# Fitting a nanobody to the helices of a monooxygenase

The site on this Streptomyces antibiotic biosynthesis monooxygenase posed a mixed chemical problem. Its helices carry greasy leucines, aromatic rings and small alanines close to glutamines, glutamates and arginines. A binder has to cover the nonpolar surface without stranding polar groups away from water.

Target sequence: MHAVIGVWSMDESRHEEQMRTLRGRIVPEVSALPGLAAAYCAHDPETGKYHTTVVFADESSAAGFKQYLEGQSQAAAQAGVTADTLALAEVVAATAPEGEQQS

Starting nanobody (VHH): QVQLVESGGGLVQPGGSLRLSCAASGFTFNLPDMGWFRQDPGKEREFVAALYPYFGSTAYADSVKGRFTISRDNAKNTLYLQMNNPKPEDTAVYYCARLAFLFDESDPSKAPYWGQGTQVTVSS

Predicted complex (target, then binder):
């Protein structure tokens, strides 16, 4: 498995409109991507930054998603969304939630 | 730098058809999210259609669903709006736009990049 890991700065004055789009369109669209295993977008209230981890079954799917995000960077920056970091990483260890089937 | 140039506007009869084109350049990648918007004089720009190539999805304003089709020719880096069965209410300046990652279709006034616009007039 491979993950695309991001740290994002977002214009806080646009928070509600951005969360509406994230929950209403982006999450459903990402959930339908081939090879998606898991995705999380978490807000750090101490820094105001967002942390994303999007995990795919294979490297090529993860690399394609990272490339897509890189292609959005210029337009996103004008909309108050910038990626402070964006990395393609191999998943080397993971846990499962209690009560889930073994994988 | 991003450049968006609309063309194909003009006068069209109700029930006819017209295809708008948007030549796009200056992007750092080949498959940006793109859209069409329109504006009457003295009104705010309104959303018409969006194309999200990475996800393979499109979206349309209710007022144009079933009549307008957004598409793209990747080889020509050109976005299209096919306008079938236009109505007088479709008269507007039409703008091509590059969409942001978190673009909100319900509030299109904040799309980051716009073309110059092309006038479409549907005779009554």
């Amino acid at each position: 498995m491979h993950a695309v890991i991001g740290v994002w700065s977002m214009d806080e004055s646009r928070h509600e409109e951005q969360m509406r789009t994230l929950r209403g369109r982006i999450v459903p669209e990402v959930s339908a991507l081939p090879g998606l295993a898991a995705a999380y977008c978490a807000h750090d209230p101490e820094t105001g930054k967002y942390h994303t981890t999007v995990v795919f079954a294979d490297e090529s799917s993860a690399a394609g998603f990272k490339q897509y995000l890189e292609g959005q960077s210029q337009a996103a920056a004008q909309a108050g969304v910038t990626a402070d970091t964006l990395a393609l990483a191999e998943v080397v260890a993971a846990t499962a939630p209690e009560g889930e089937q073994q994988s | 730098q991003v450049q968006l140039v609309e063309s194909g506007g003009g006068l069209v009869q109700p029930g006819g058809s017209l295809r708008l084109s948007c030549a796009a350049s200056g992007f750092t990648f080949n498959l940006p999210d793109m859209g069409w918007f329109r504006q009457d004089p003295g009104k705010e720009r309104e959303f018409v259609a969006a194309l999200y190539p990475y996800f393979g999805s499109t979206a349309y304003a209710d007022s144009v669903k079933g009549r307008f089709t957004i598409s793209r020719d990747n080889a020509k880096n050109t976005l299209y709006l096919q306008m079938n069965n236009p109505k007088p209410e479709d008269t507007a300046v039409y703008y091509c736009a590059r969409l942001a990652f978190l673009f909100d279709e319900s509030d299109p006034s904040k799309a980051p990049y716009w073309g110059q616009g092309t006038q479409v007039t549907v005779s009554s």

Every structure and binding effect described here was computed, and none was measured. Numbering runs sequentially along each chain, with no antibody scheme. Each trial edited the parent sequence, meaning the best binder up to that point.

## CDR2's Y52 and the loops around it

The first trial made Y52D and K110L, and predicted binding went down sharply. The binder's Y52 had rested against target R25, while its K110 had formed a salt bridge with target E17, near the like-charged R14. The variant could not be placed reliably, and neither edit could be blamed alone.

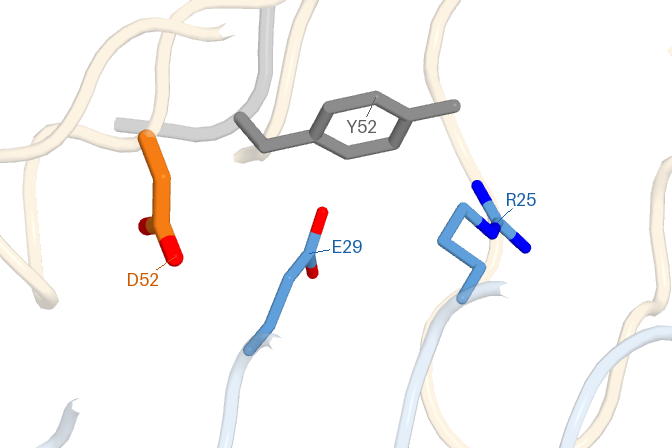
Y52D beside target R25 and E29, with the old side chain gray, the new one orange and target residues blue. In every panel, a dashed line is a polar contact in that particular model; a bond that most other predictions lack is treated as absent in the text.

Per the model, D33R in CDR1 probably lowered affinity a great deal. The aspartate had only grazed target Y68 and Q72, yet with arginine no dependable binding mode emerged. A longer, oppositely charged side chain may not have fitted there.

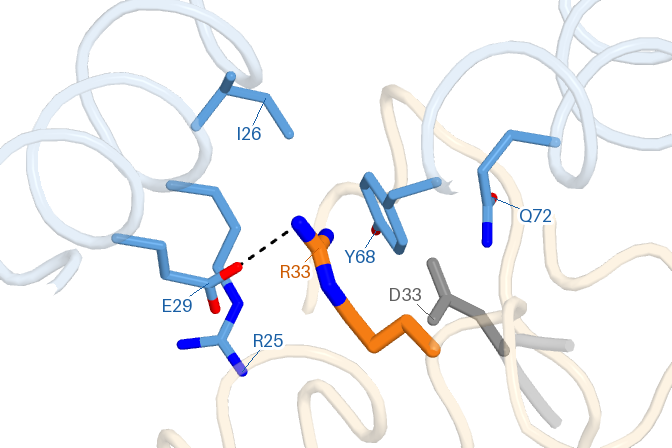
D33R with target R25, I26, E29, Y68 and Q72.

Applied to this binder, S106G in CDR3 was predicted to be neutral. The serine had just brushed target R20 and glycine made no lasting contact, so little seemed at stake. The edit was not kept.

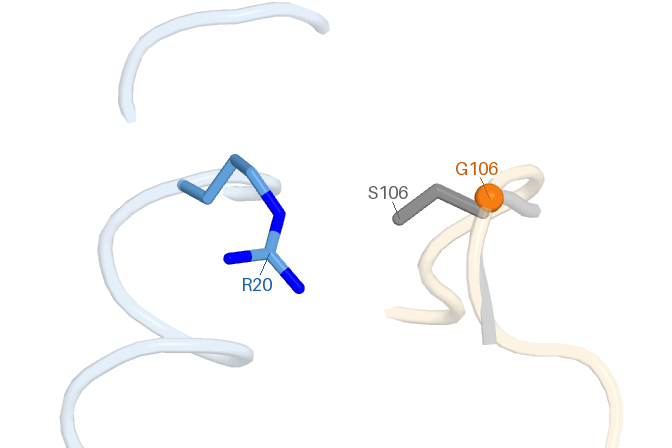
S106G near target R20.

Next to the parent sequence, the Y52V variant was predicted to bind far worse, with no clear placement on the target. This single edit showed that the tyrosine mattered. Valine is hydrophobic but short, and presumably could not replace a broad ring lying against target R25.

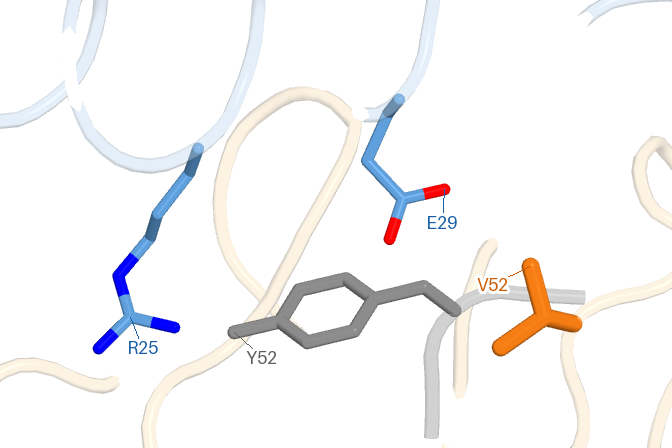
Y52V beside target R25 and E29.

## CDR3 between the helices

F101L with K110G, set against the parent sequence, gave the predicted advantage to the variant. The binder's F101 had lain on target Q72 and A76, whereas L101 reached target W8, Y68 and L69 as well as Q72. Leucine may have suited that hydrophobic recess better than a rigid ring.

G110 gave up the salt bridge to target E17 but escaped the repulsion from R14, and binder D33 gained a hydrogen bond to target Q72. The credit could not be divided, and both edits were carried forward.

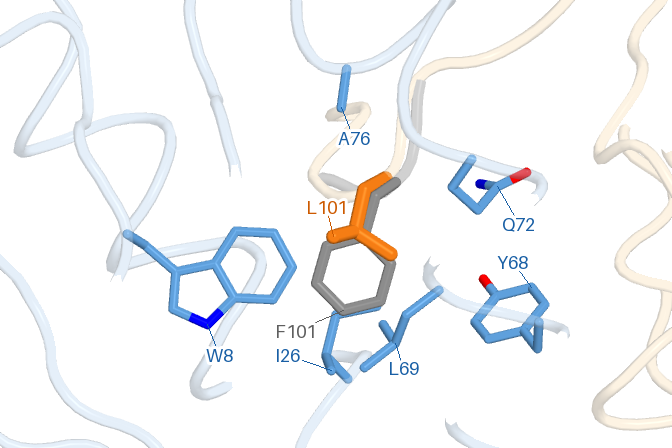
F101L among target W8, I26, Y68, L69, Q72 and A76.

## CDR2 against target L33 and Y68

The computed effect of Y54K with S57H was to weaken binding greatly. The binder's Y54 had covered target L33, F65 and Y68, and its S57 had hydrogen-bonded to target E29. No trustworthy complex remained to inspect, though placing a charge on that nonpolar patch was a plausible cause.

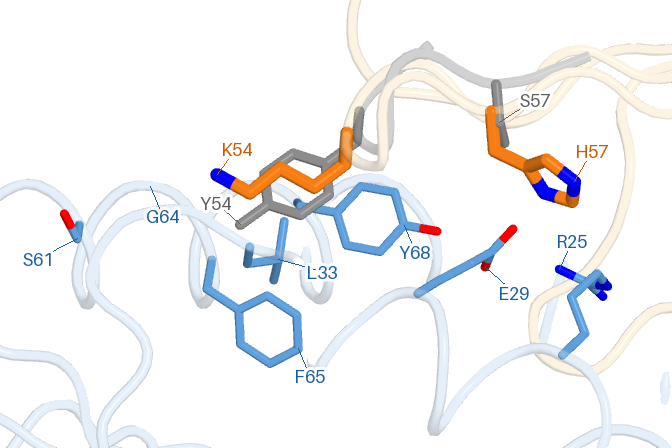
Y54K and S57H with target residues including E29, L33, F65 and Y68.

With F55A in the binder, predicted binding went down. The phenylalanine had touched target E29, V30, L33 and Y68, but alanine reached only E29. A new hydrogen bond from binder Y54 to the backbone of target F65 apparently did not repay the lost packing.

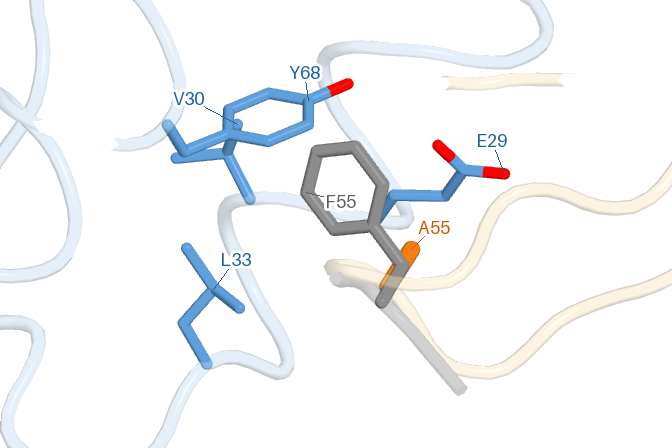
F55A facing target E29, V30, L33 and Y68.

According to the model, F29V with F55L probably reduced affinity. In CDR1, the binder's V29 kept contact with target G71 but lost Q67 and Y68. Its L55 held target E29 and L33 but lost V30 and Y68. Both smaller side chains thus withdrew from the same tyrosine, and binder D33 also lost its bond to target Q72.

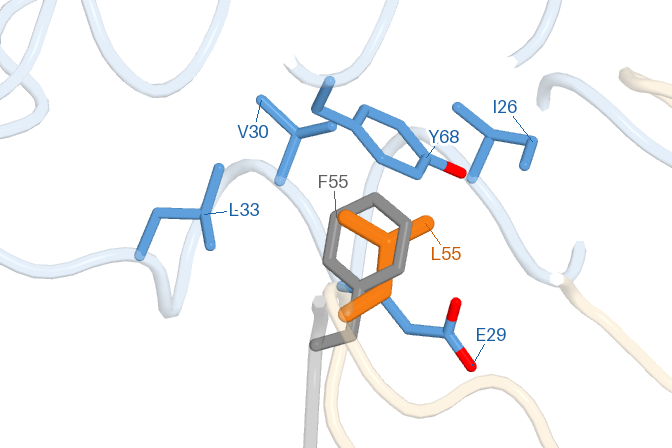
F55L facing target I26, E29, V30, L33 and Y68.

Applied together, Y54K and F55Y were predicted to be highly detrimental, leaving no reliable fit where the original rings had covered target L33 and Y68. Suspicion fell on the lysine, now common to two large losses, although it was never tried alone. None of these edits was kept.

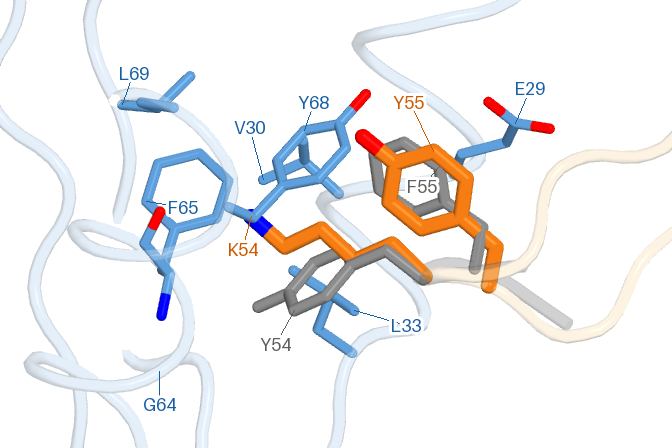
F55Y and Y54K, laid onto the earlier design's pose, with target residues including E29, L33, F65 and Y68.

## CDR1 and CDR3 along the helix bearing target Q72

R98Y with D107G against the parent sequence was a predicted tie, so the parent stayed. Like arginine, tyrosine hydrogen-bonded to the backbone of target G71 and leaned on A75, though it lost the bond to Q72. G107 removed a negative charge near target E17. Elsewhere, binder E105 gained a salt bridge to target R25 while binder Y113 lost its packing on target Q78, so gains and losses may have cancelled.

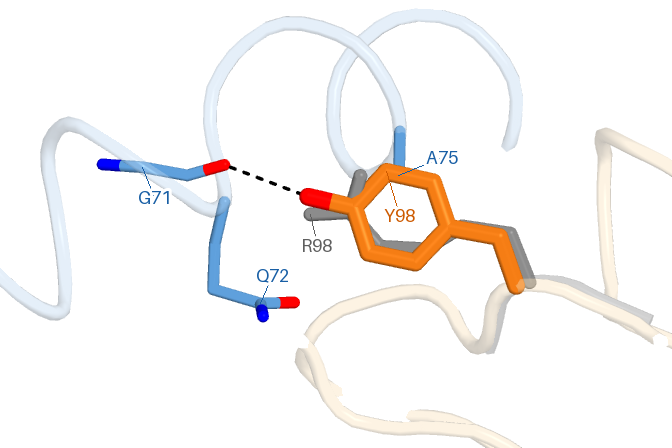
R98Y beside target G71, Q72 and A75.

What P32A did to predicted binding was strengthen it. Proline had scarcely met target Q72 and alanine made no steady contact, so the benefit was probably indirect. Removing the ring may have let CDR1 settle differently: the backbone of binder L31 now bonded to target Q72 in place of binder D33, and binder R98 gained a hydrogen bond to target Q74. P32A joined the parent sequence.

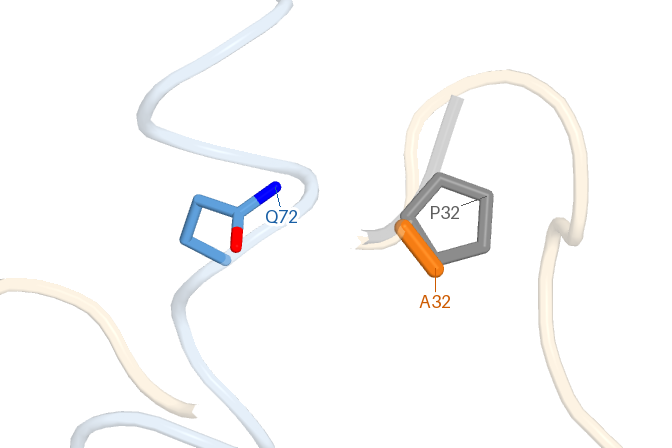
P32A near target Q72.

When L101R and D104S were made together, modelled binding fell. R101 kept target L69 but lost W8 and Q72, as might happen to a charge entering a hydrophobic recess. S104 shed the repulsion from target E17 but also the salt bridge to R20. Either edit could have been responsible.

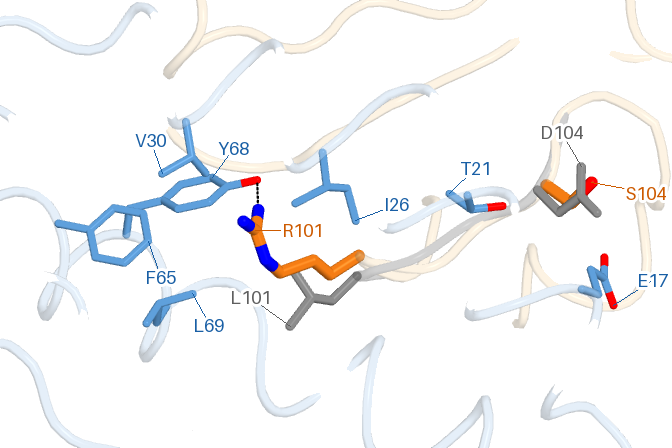
L101R and D104S with target residues including E17, T21, Y68 and L69.

Per the model, A100W with D104K probably did not alter affinity. The binder's A100 had touched target A75, and tryptophan spread further, onto target Q18, A76, A79 and V81. However, binder L101 traded its packing on target W8 and L69 for other contacts, and K104 met target R20 with a like charge instead of a salt bridge. These effects may have offset each other, and the pair was dropped.

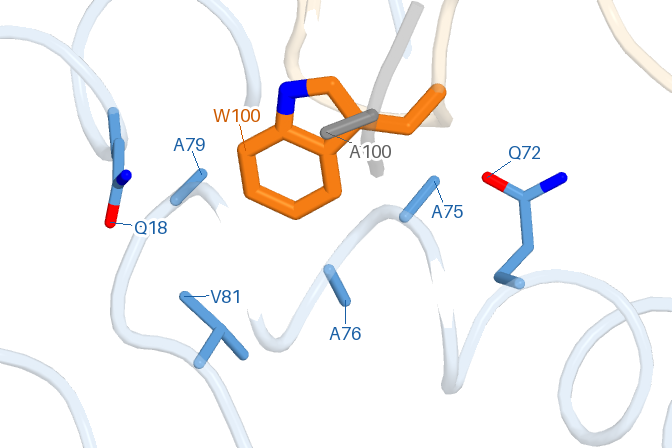
A100W among target Q18, Q72, A75, A76, A79 and V81.

R98L was predicted to be neutral for binding and was not kept. Leucine stayed against target A75 while losing the hydrogen bonds to G71 and Q74. Since arginine, tyrosine and leucine all shared that packing, it may have mattered more than the polar contacts.

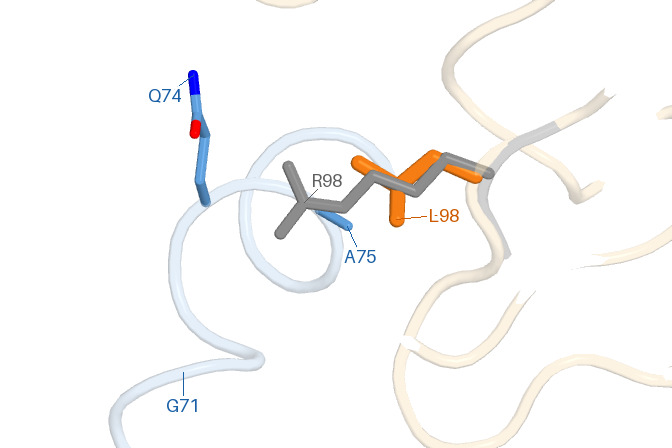
R98L beside target G71, Q74 and A75.

## The charged rim at target R14, E17 and R20

Compared with the parent sequence, the variant carrying P53G and S109G was predicted to bind better, and both edits were carried forward. Neither original residue had made steady contact, nor did G53, but the backbone of G109 hydrogen-bonded to target R14. Binder D104 and S106 also gained hydrogen bonds, to target T21 and R20 respectively. Glycine's flexibility may have let the loops follow the surface more closely, though neither edit was isolated.

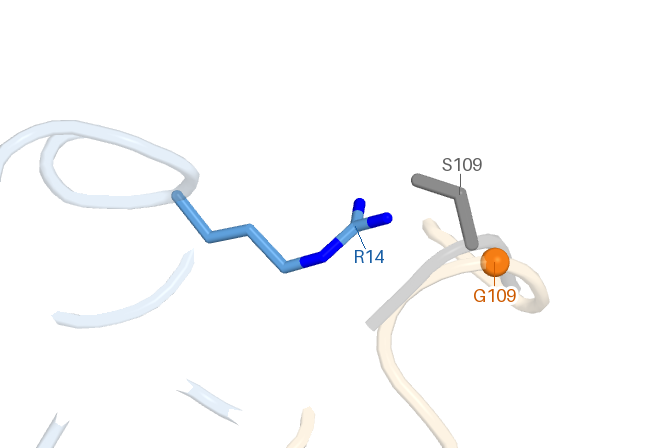
S109G near target R14.

S106N against the parent sequence left the predicted advantage with the parent. Asparagine lost the serine's hydrogen bond to target R20, and the bonds from binder D104 to target T21 and binder G109 to target R14 went too. Glycine had been harmless here earlier, which suggested that serine mattered only once the loop engaged this rim.

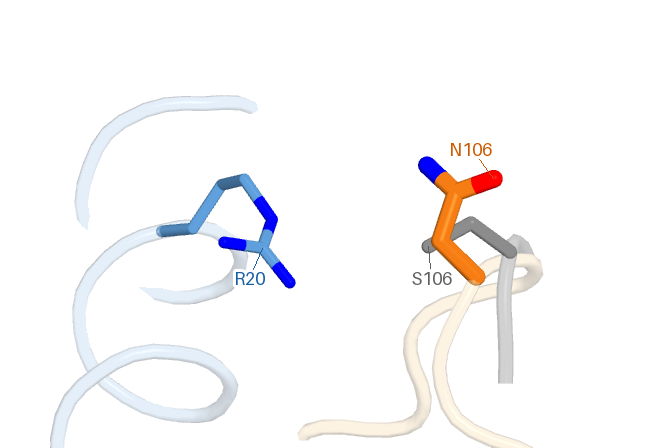
S106N near target R20.

## The whole interface

The best design combined P32A, P53G, F101L, S109G and K110G. It was predicted to bind far better than the start, with a confidently modelled interface.

Final sequence: QVQLVESGGGLVQPGGSLRLSCAASGFTFNLADMGWFRQDPGKEREFVAALYGYFGSTAYADSVKGRFTISRDNAKNTLYLQMNNPKPEDTAVYYCARLALLFDESDPGGAPYWGQGTQVTVSS

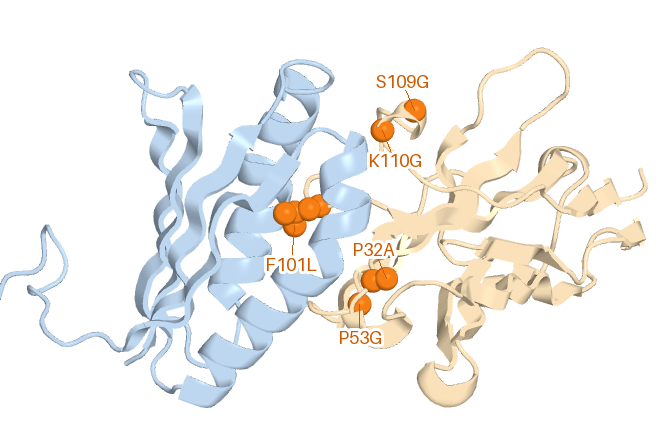
The final complex, with the target pale blue, the binder pale orange and side chains that differ from the start as orange spheres.

The predictions favored aromatic rings in the binder's CDR2: Y52 against target R25, and Y54 and F55 over the patch around target L33 and Y68. In CDR3 they favored designs with leucine at 101 reaching target W8 and L69, while binder position 98 accepted varied side chains that covered target A75. At the charged rim, the preferred binder offered D104 and S106 to target R20, with glycines at 109 and 110. Alanine was preferred to proline at binder position 32.

The changes to avoid, by these predictions, were shrinking the CDR2 rings, putting arginine at binder position 33 and swapping an engaged S106 for asparagine. Positive charges at binder positions 54 and 101 also looked unfavorable, although that evidence came only from paired edits.